# Substitutions in a nanobody designed against a STAS protein

The target was the sulfate transporter/antisigma-factor antagonist STAS from Desulfocurvibacter africanus.

Target sequence: MGNCEKVDDRLVLSGEFTIEHAADLKAFLAEAAAAGGPGLVDLTQVTRAGISLFQLLISFATTMEASGFDVRFTGLNEYLTSLAETAGVRDALAPHIAEGG

Starting nanobody, numbered sequentially rather than by an antibody scheme: QVQLQESGGGLVQAGGSLRLSCAASEHTSSIRAVGWFRQAPGKEREFVAAIILSRGRTYYADSVKGRFTISRDNAKRTQYLQMSSLKPEDTAVYYCAATTRYGPALDETRYDYWGQGTQVTVSS

Backbone model:
Amino acid sequence: MGNCEKVDDRLVLSGEFTIEHAADLKAFLAEAAAAGGPGLVDLTQVTRAGISLFQLLISFATTMEASGFDVRFTGLNEYLTSLAETAGVRDALAPHIAEGG
Amino acid sequence: QVQLQESGGGLVQAGGSLRLSCAASEHTSSIRAVGWFRQAPGKEREFVAAIILSRGRTYYADSVKGRFTISRDNAKRTQYLQMSSLKPEDTAVYYCAATTRYGPALDETRYDYWGQGTQVTVSS
């Protein structure tokens, strides 16, 4: 079961994020943005994911960027990178990856 | 460690143009956004324009859209504010700013590095 929490200047996602977690994650991200940040989403501790995670993150970052809120992702390990490639969303995700990873 | 220095302010007639420049004294690391803010006498400092550097996307306050253009030369670590069709209401001290943080780039509280400010006065 996935968990979302604010740690310092990052939003840390840990555990599993599949379709049944999508509504809760969407609500968490929206609440964090409404509170003024932070804009860096750390995926280092994500252990399982479905394509819904990437679709939601891409949609969130795109929407927030339109209003001047810079959202970036970090901590994509080899598992998440391979999953994004297999799911065909790697190119859509790439512009939202933080510098240095 | 980042020191910002504005230049280009001054007195100009309504309808005129000015170009503000802001140079950084040194690289600190990964600047994520740069911006311009202004403060008129007796008012709070307000957002004018910003660039989120990762994608080069620009943002403007409604009051300056179509009249002001922000740009940046990353190699020179210099940002510019081209101001056209100036109005007396644009009279203010203009500050350049930079941040190393992600998040709300239009919010002045997210900016860690500030210039000293340059006066722009638009006479009617």

Every structure and outcome here was computed, and none was measured.

## 1. Positions 102 and 110

The first variant changed Y to S at position 102 and R to E at position 110, both in CDR3. Y102 had rested against target G39, L40 and R72, while R110 had formed a salt bridge with target D9 and a hydrogen bond to the target G36 backbone.

The result was a large predicted loss against the starting baseline, with no reliable bound structure. Removing the ring or placing an acid near target D9 could have been responsible.

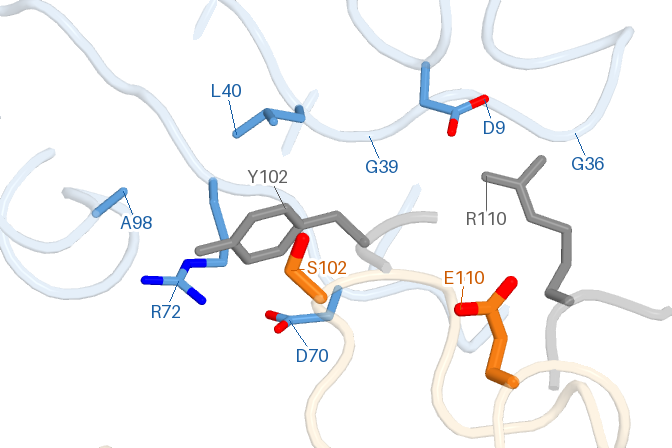
Y to S at position 102 and R to E at position 110 (old side chains gray, new orange), with target residues in blue, including D9, L40 and R72. Only one of the repeated predictions is pictured each time, with dashes for its possible hydrogen bonds; some don't hold up in repeat predictions, and the text doesn't count them.

## 2. Position 52

In CDR2, I to N at position 52 replaced a side chain lying against target G68 and D70. The variant came out far behind in the prediction and could not be placed with confidence. Asparagine is similar in size but polar, which suggested a need for nonpolar packing here.

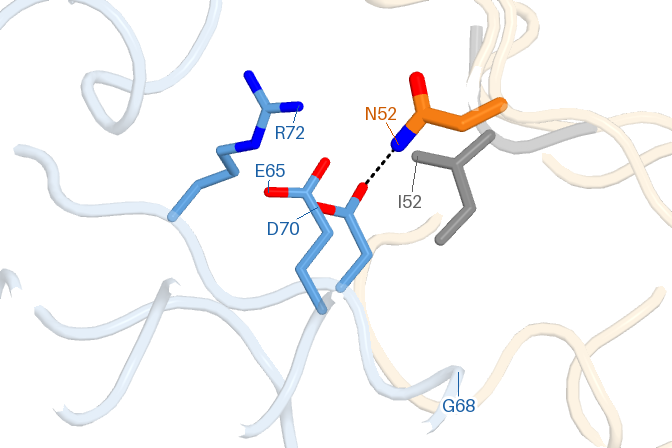
I to N at position 52, near target G68 and D70.

## 3. Positions 57, 102 and 106

This variant combined R to I at position 57 in CDR2 with Y to F at position 102 and L to I at position 106 in CDR3. R57 had contacted target E65 and A66, Y102 had covered target G39, L40 and R72, and L106 had grazed target S67 and G68.

The set was predicted to impair binding severely. No dependable complex emerged, so the effects of losing a charge, removing a hydroxyl and moving a branch point could not be separated.

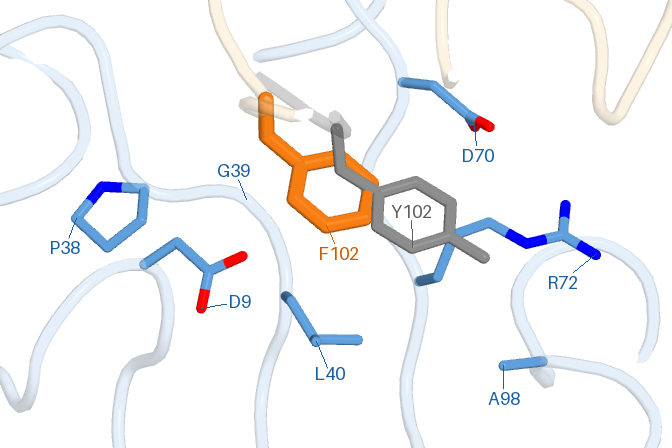
Y to F at position 102, beside target G39, L40 and R72.

## 4. Positions 57 and 102

R to E at position 57 altered the neighbor of target E65 and A66, and Y to V at position 102 removed the ring from target G39, L40 and R72. The variant was far inferior by the score, and its placement was uncertain. Repulsion from target E65 and valine's shorter reach were both plausible causes.

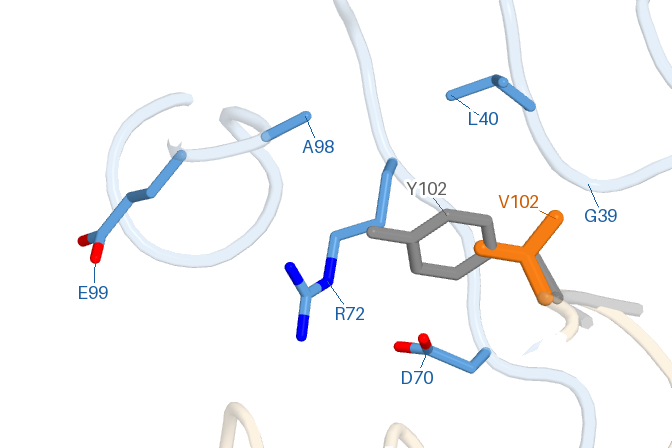
Y to V at position 102, facing target G39, L40 and R72.

## 5. Position 59

The substitution Y to K at position 59 replaced a CDR2 residue that hydrogen-bonded to the target E65 backbone and lay across target E65, S67 and G68. A large predicted loss followed, without a credible binding arrangement. Flexible lysine probably could not reproduce the ring's flat packing surface, even with an acid nearby.

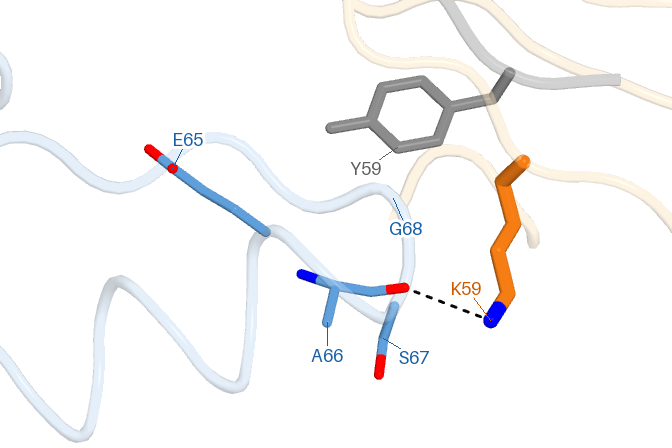
Y to K at position 59, alongside target E65 through G68.

## 6. Position 105

In CDR3, A to V at position 105 enlarged a residue joined to target G68 by a hydrogen bond between backbones. This was predicted to improve binding, and the variant became the baseline.

V105 kept that bond and added packing against target G68, the likely benefit of its extra methyl groups. Elsewhere, binder R55 gained a hydrogen bond to the target P95 backbone, while binder I52 and Y59 lost their packing against target G68 and S67, respectively.

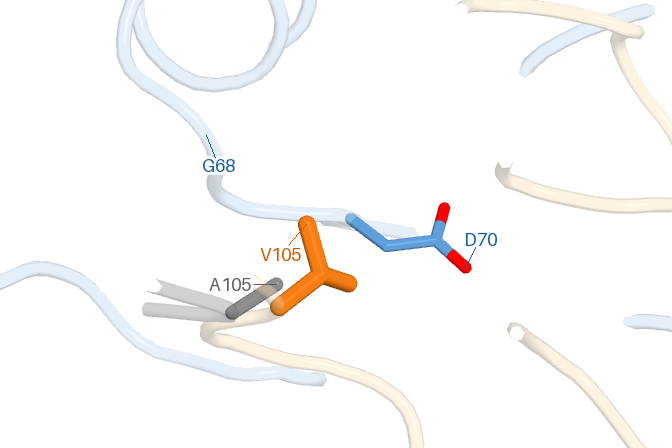
A to V at position 105, with target G68 and D70.

## 7. Positions 52, 103 and 104

I to L at position 52 accompanied two CDR3 substitutions, G to L at position 103 and P to A at position 104. I52 had touched target D70, the G103 backbone had bonded to that residue's backbone, and P104 had leaned on target F69.

The variant fell far behind in the prediction, leaving no trustworthy structure. Crowding at position 103 was one possible cause, although no substitution was isolated.

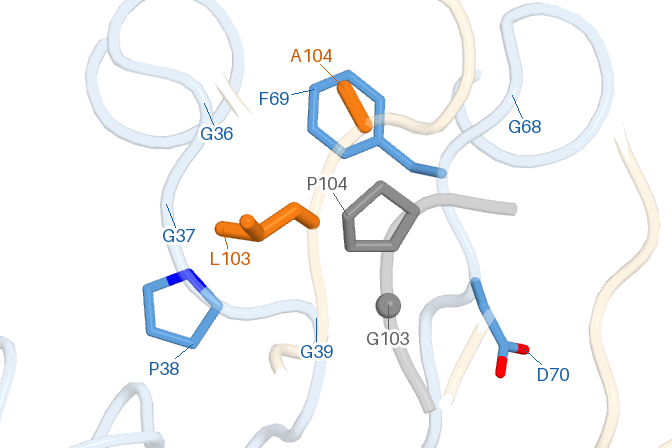
G to L at position 103 and P to A at position 104, near target G36, F69 and D70.

## 8. Position 103

G to D at position 103 changed only the backbone partner of target D70. It brought a large predicted loss, and the complex could not be modelled reliably. An acid may have repelled target D70, or the close approach of the backbones may have left no room for a side chain.

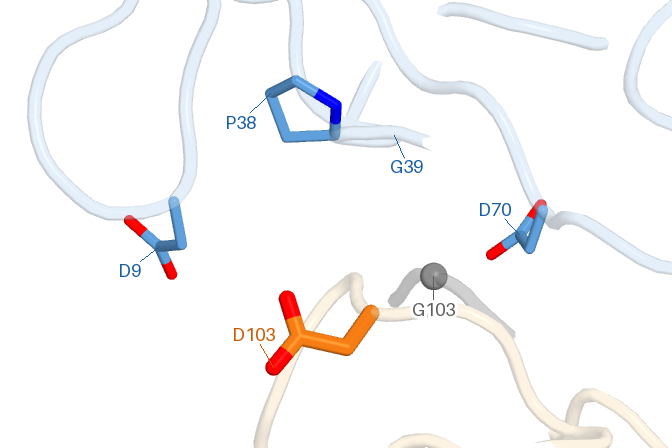
G to D at position 103, with target D9, P38, G39 and D70.

## 9. Positions 33 and 104

A to S at position 33 in CDR1 was paired with P to N at position 104. A33 had lacked any stable target contact, whereas P104 had sat against target F69. The variant was superior by the score, and both substitutions were carried forward.

S33 brushed target D70, and N104 still met target F69. Target E65 gained packing from binder R55 and a salt bridge from binder R57, while binder L106 lost its packing against target G68. A small resettling of the loops may have helped, but neither substitution could be credited alone.

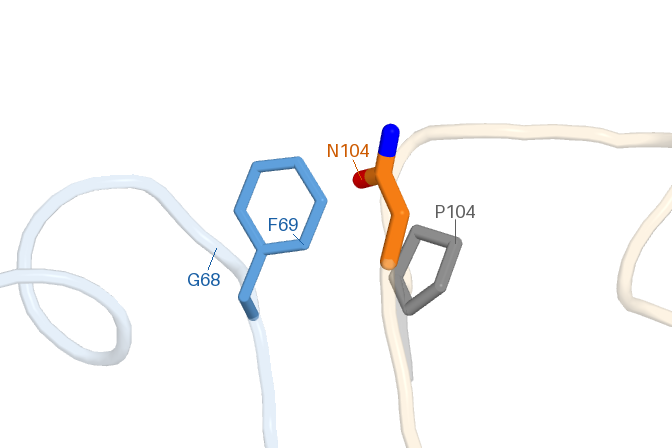
P to N at position 104, next to target G68 and F69.

## 10. Position 108

E to L at position 108 altered a CDR3 residue with no lasting target contact. The variant came out about level in the prediction, and the baseline was retained. Leucine also stayed clear of the target, which probably explained why losing the charge mattered so little.

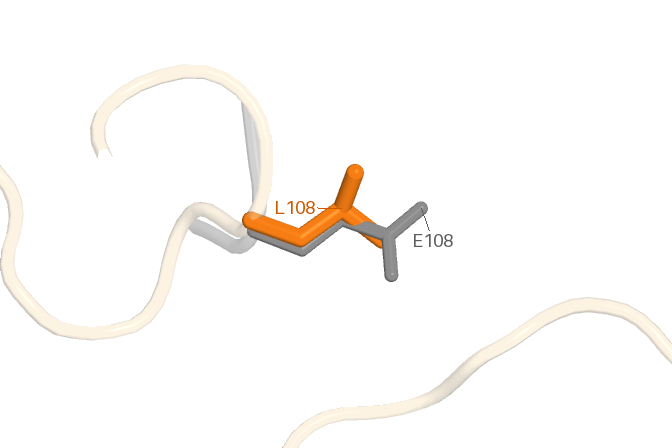
E to L at position 108, with no target residue near enough to draw.

## 11. Positions 34, 101 and 104

This variant carried V to G at position 34 in CDR1, plus R to K at position 101 and N to L at position 104 in CDR3. Of the old residues, only N104 had made a steady contact, with target F69. The combination gave a predicted gain and became the baseline.

L104 nestled against target G36, G68 and F69, and its backbone hydrogen-bonded to that of target G36. K101 lightly touched target D9, and G34 made no stable contact. Leucine bridging two target loops was the most visible explanation, though it was not tested alone.

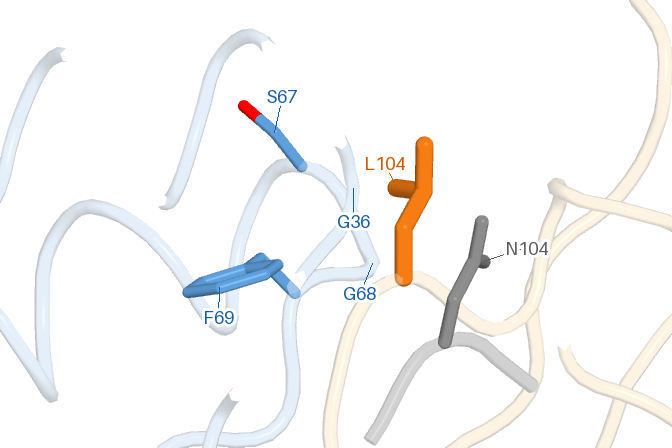
N to L at position 104, among target G36, G68 and F69.

## 12. Positions 55 and 107

R to L at position 55 in CDR2 came with D to Y at position 107 in CDR3. R55 had packed and formed a salt bridge with target E65 and bonded to the target P95 backbone, despite lying near the like charge of target R72. D107 had skimmed target A35 and G36.

The pair was predicted to impair binding greatly. L55 lay against target R72 and Y107 against target G36, but the salt bridge from binder R32 to target E99 disappeared. Binder R57 and Y102 also lost packing against target E65 and A98, respectively. The new packing apparently could not repay these losses.

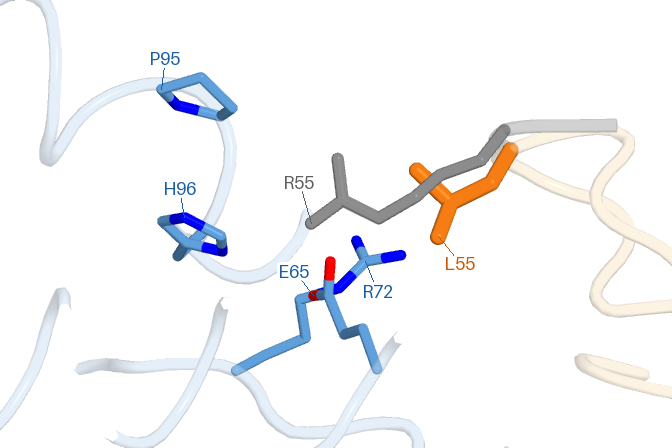
R to L at position 55, near target E65, R72 and P95.

## 13. Positions 55, 57 and 110

Three arginines were replaced: R to A at position 55, R to F at position 57 and R to S at position 110. The first two had formed salt bridges with target E65, and the third with target D9. By the score, the variant was far inferior.

A55 only grazed target R72, F57 rested on target E65, and S110 had no steady partner. Binder Y102 traded a hydrogen bond to the target E99 backbone for one to target G39, and binder L104 lost packing against target G68. Removing the charge pairs was the likely cost.

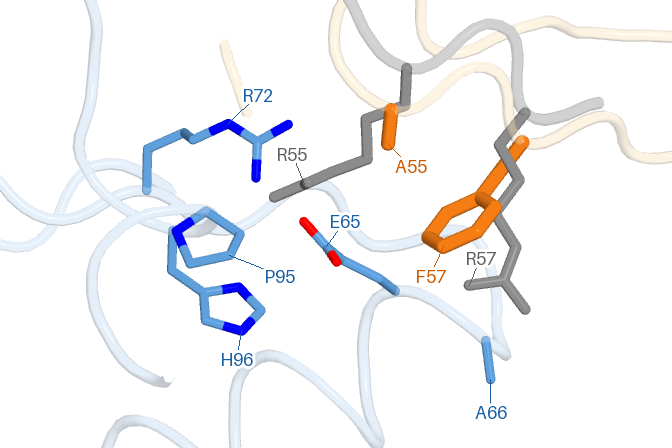
R to A at position 55 and R to F at position 57, around target E65, R72 and P95.

## 14. Position 110

R to Y at position 110 changed just the salt-bridge partner of target D9. This variant came out behind in the prediction. Y110 found no stable contact, and binder L104 lost its backbone bond to target G36, although binder Y102 gained one to target G39. Arginine may therefore have helped position CDR3 as well as pairing with the acid.

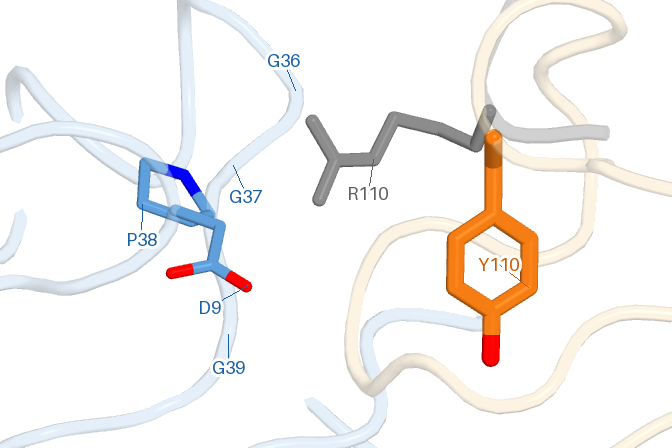
R to Y at position 110, near target D9 and G36 through G39.

## 15. Positions 52, 57 and 102

The substitutions were I to K at position 52, R to M at position 57 and Y to H at position 102. I52 had touched target D70, and R57 had paired with target E65. Y102 had spanned target G39, L40, D70, R72 and A98 and bonded to the target E99 backbone.

The predicted loss was large, and no convincing complex remained to explain it. Each substitution could have disturbed an established contact.

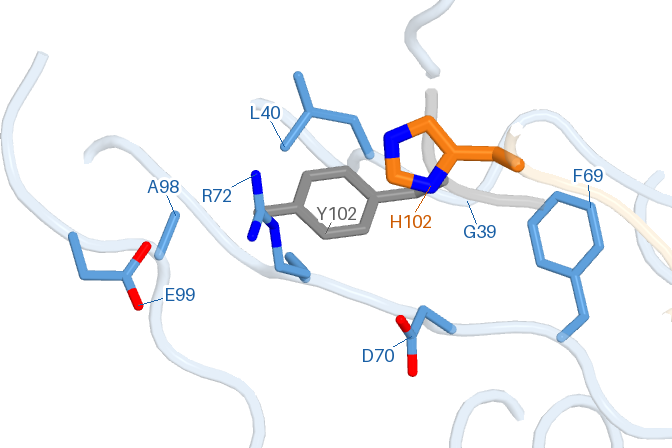
Y to H at position 102, with target L40, D70, R72 and E99.

## 16. Positions 32 and 110

R to K at position 32 in CDR1 was combined with R to N at position 110. These arginines had formed salt bridges with target E99 and D9, respectively. The variant was inferior by the score.

K32 preserved its bridge, but N110 made no steady contact, and binder L104 lost both its bond and its packing with target G36. The resemblance to variant 14 pointed to position 110, without excluding an effect of K32.

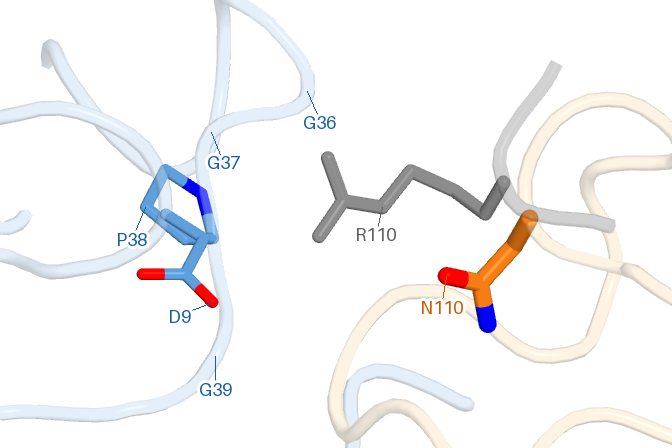
R to N at position 110, beside target D9 and G36 through G39.

## The final design and what the target favored

Variant 11 was the best overall, far ahead of the start in the prediction and with a confidently modelled interface. It carried the substituted residues S33, G34, K101, L104 and V105.

Final sequence: QVQLQESGGGLVQAGGSLRLSCAASEHTSSIRSGGWFRQAPGKEREFVAAIILSRGRTYYADSVKGRFTISRDNAKRTQYLQMSSLKPEDTAVYYCAATTKYGLVLDETRYDYWGQGTQVTVSS

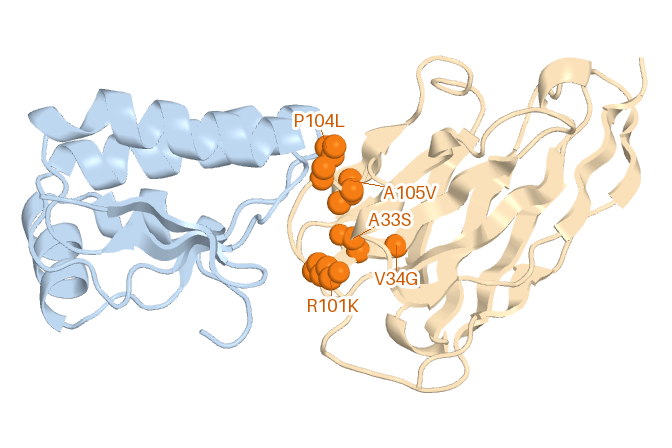
The final complex, with the target pale blue, the binder pale orange and side chains differing from the start as orange spheres.

The predictions favored a CDR3 whose backbone bonded to target D70, G36 and G68, with glycine at binder position 103 and nonpolar side chains such as L104 and V105. They also favored nonpolar I52 and aromatic Y59 in the binder, while its S54 hydrogen-bonded to target R72. Binder Y102 made broad contacts, though it was never changed alone.

Around this core, the predictions favored positive binder residues facing target acids: R110 at D9, R55 and R57 at E65, and a basic residue at position 32 opposite E99. Only for R110 was that preference isolated. Binder position 108 tolerated leucine. The changes to avoid, by these predictions, were removing the charge pairs, replacing the interface tyrosines, making position 52 polar, and adding bulk or negative charge at position 103.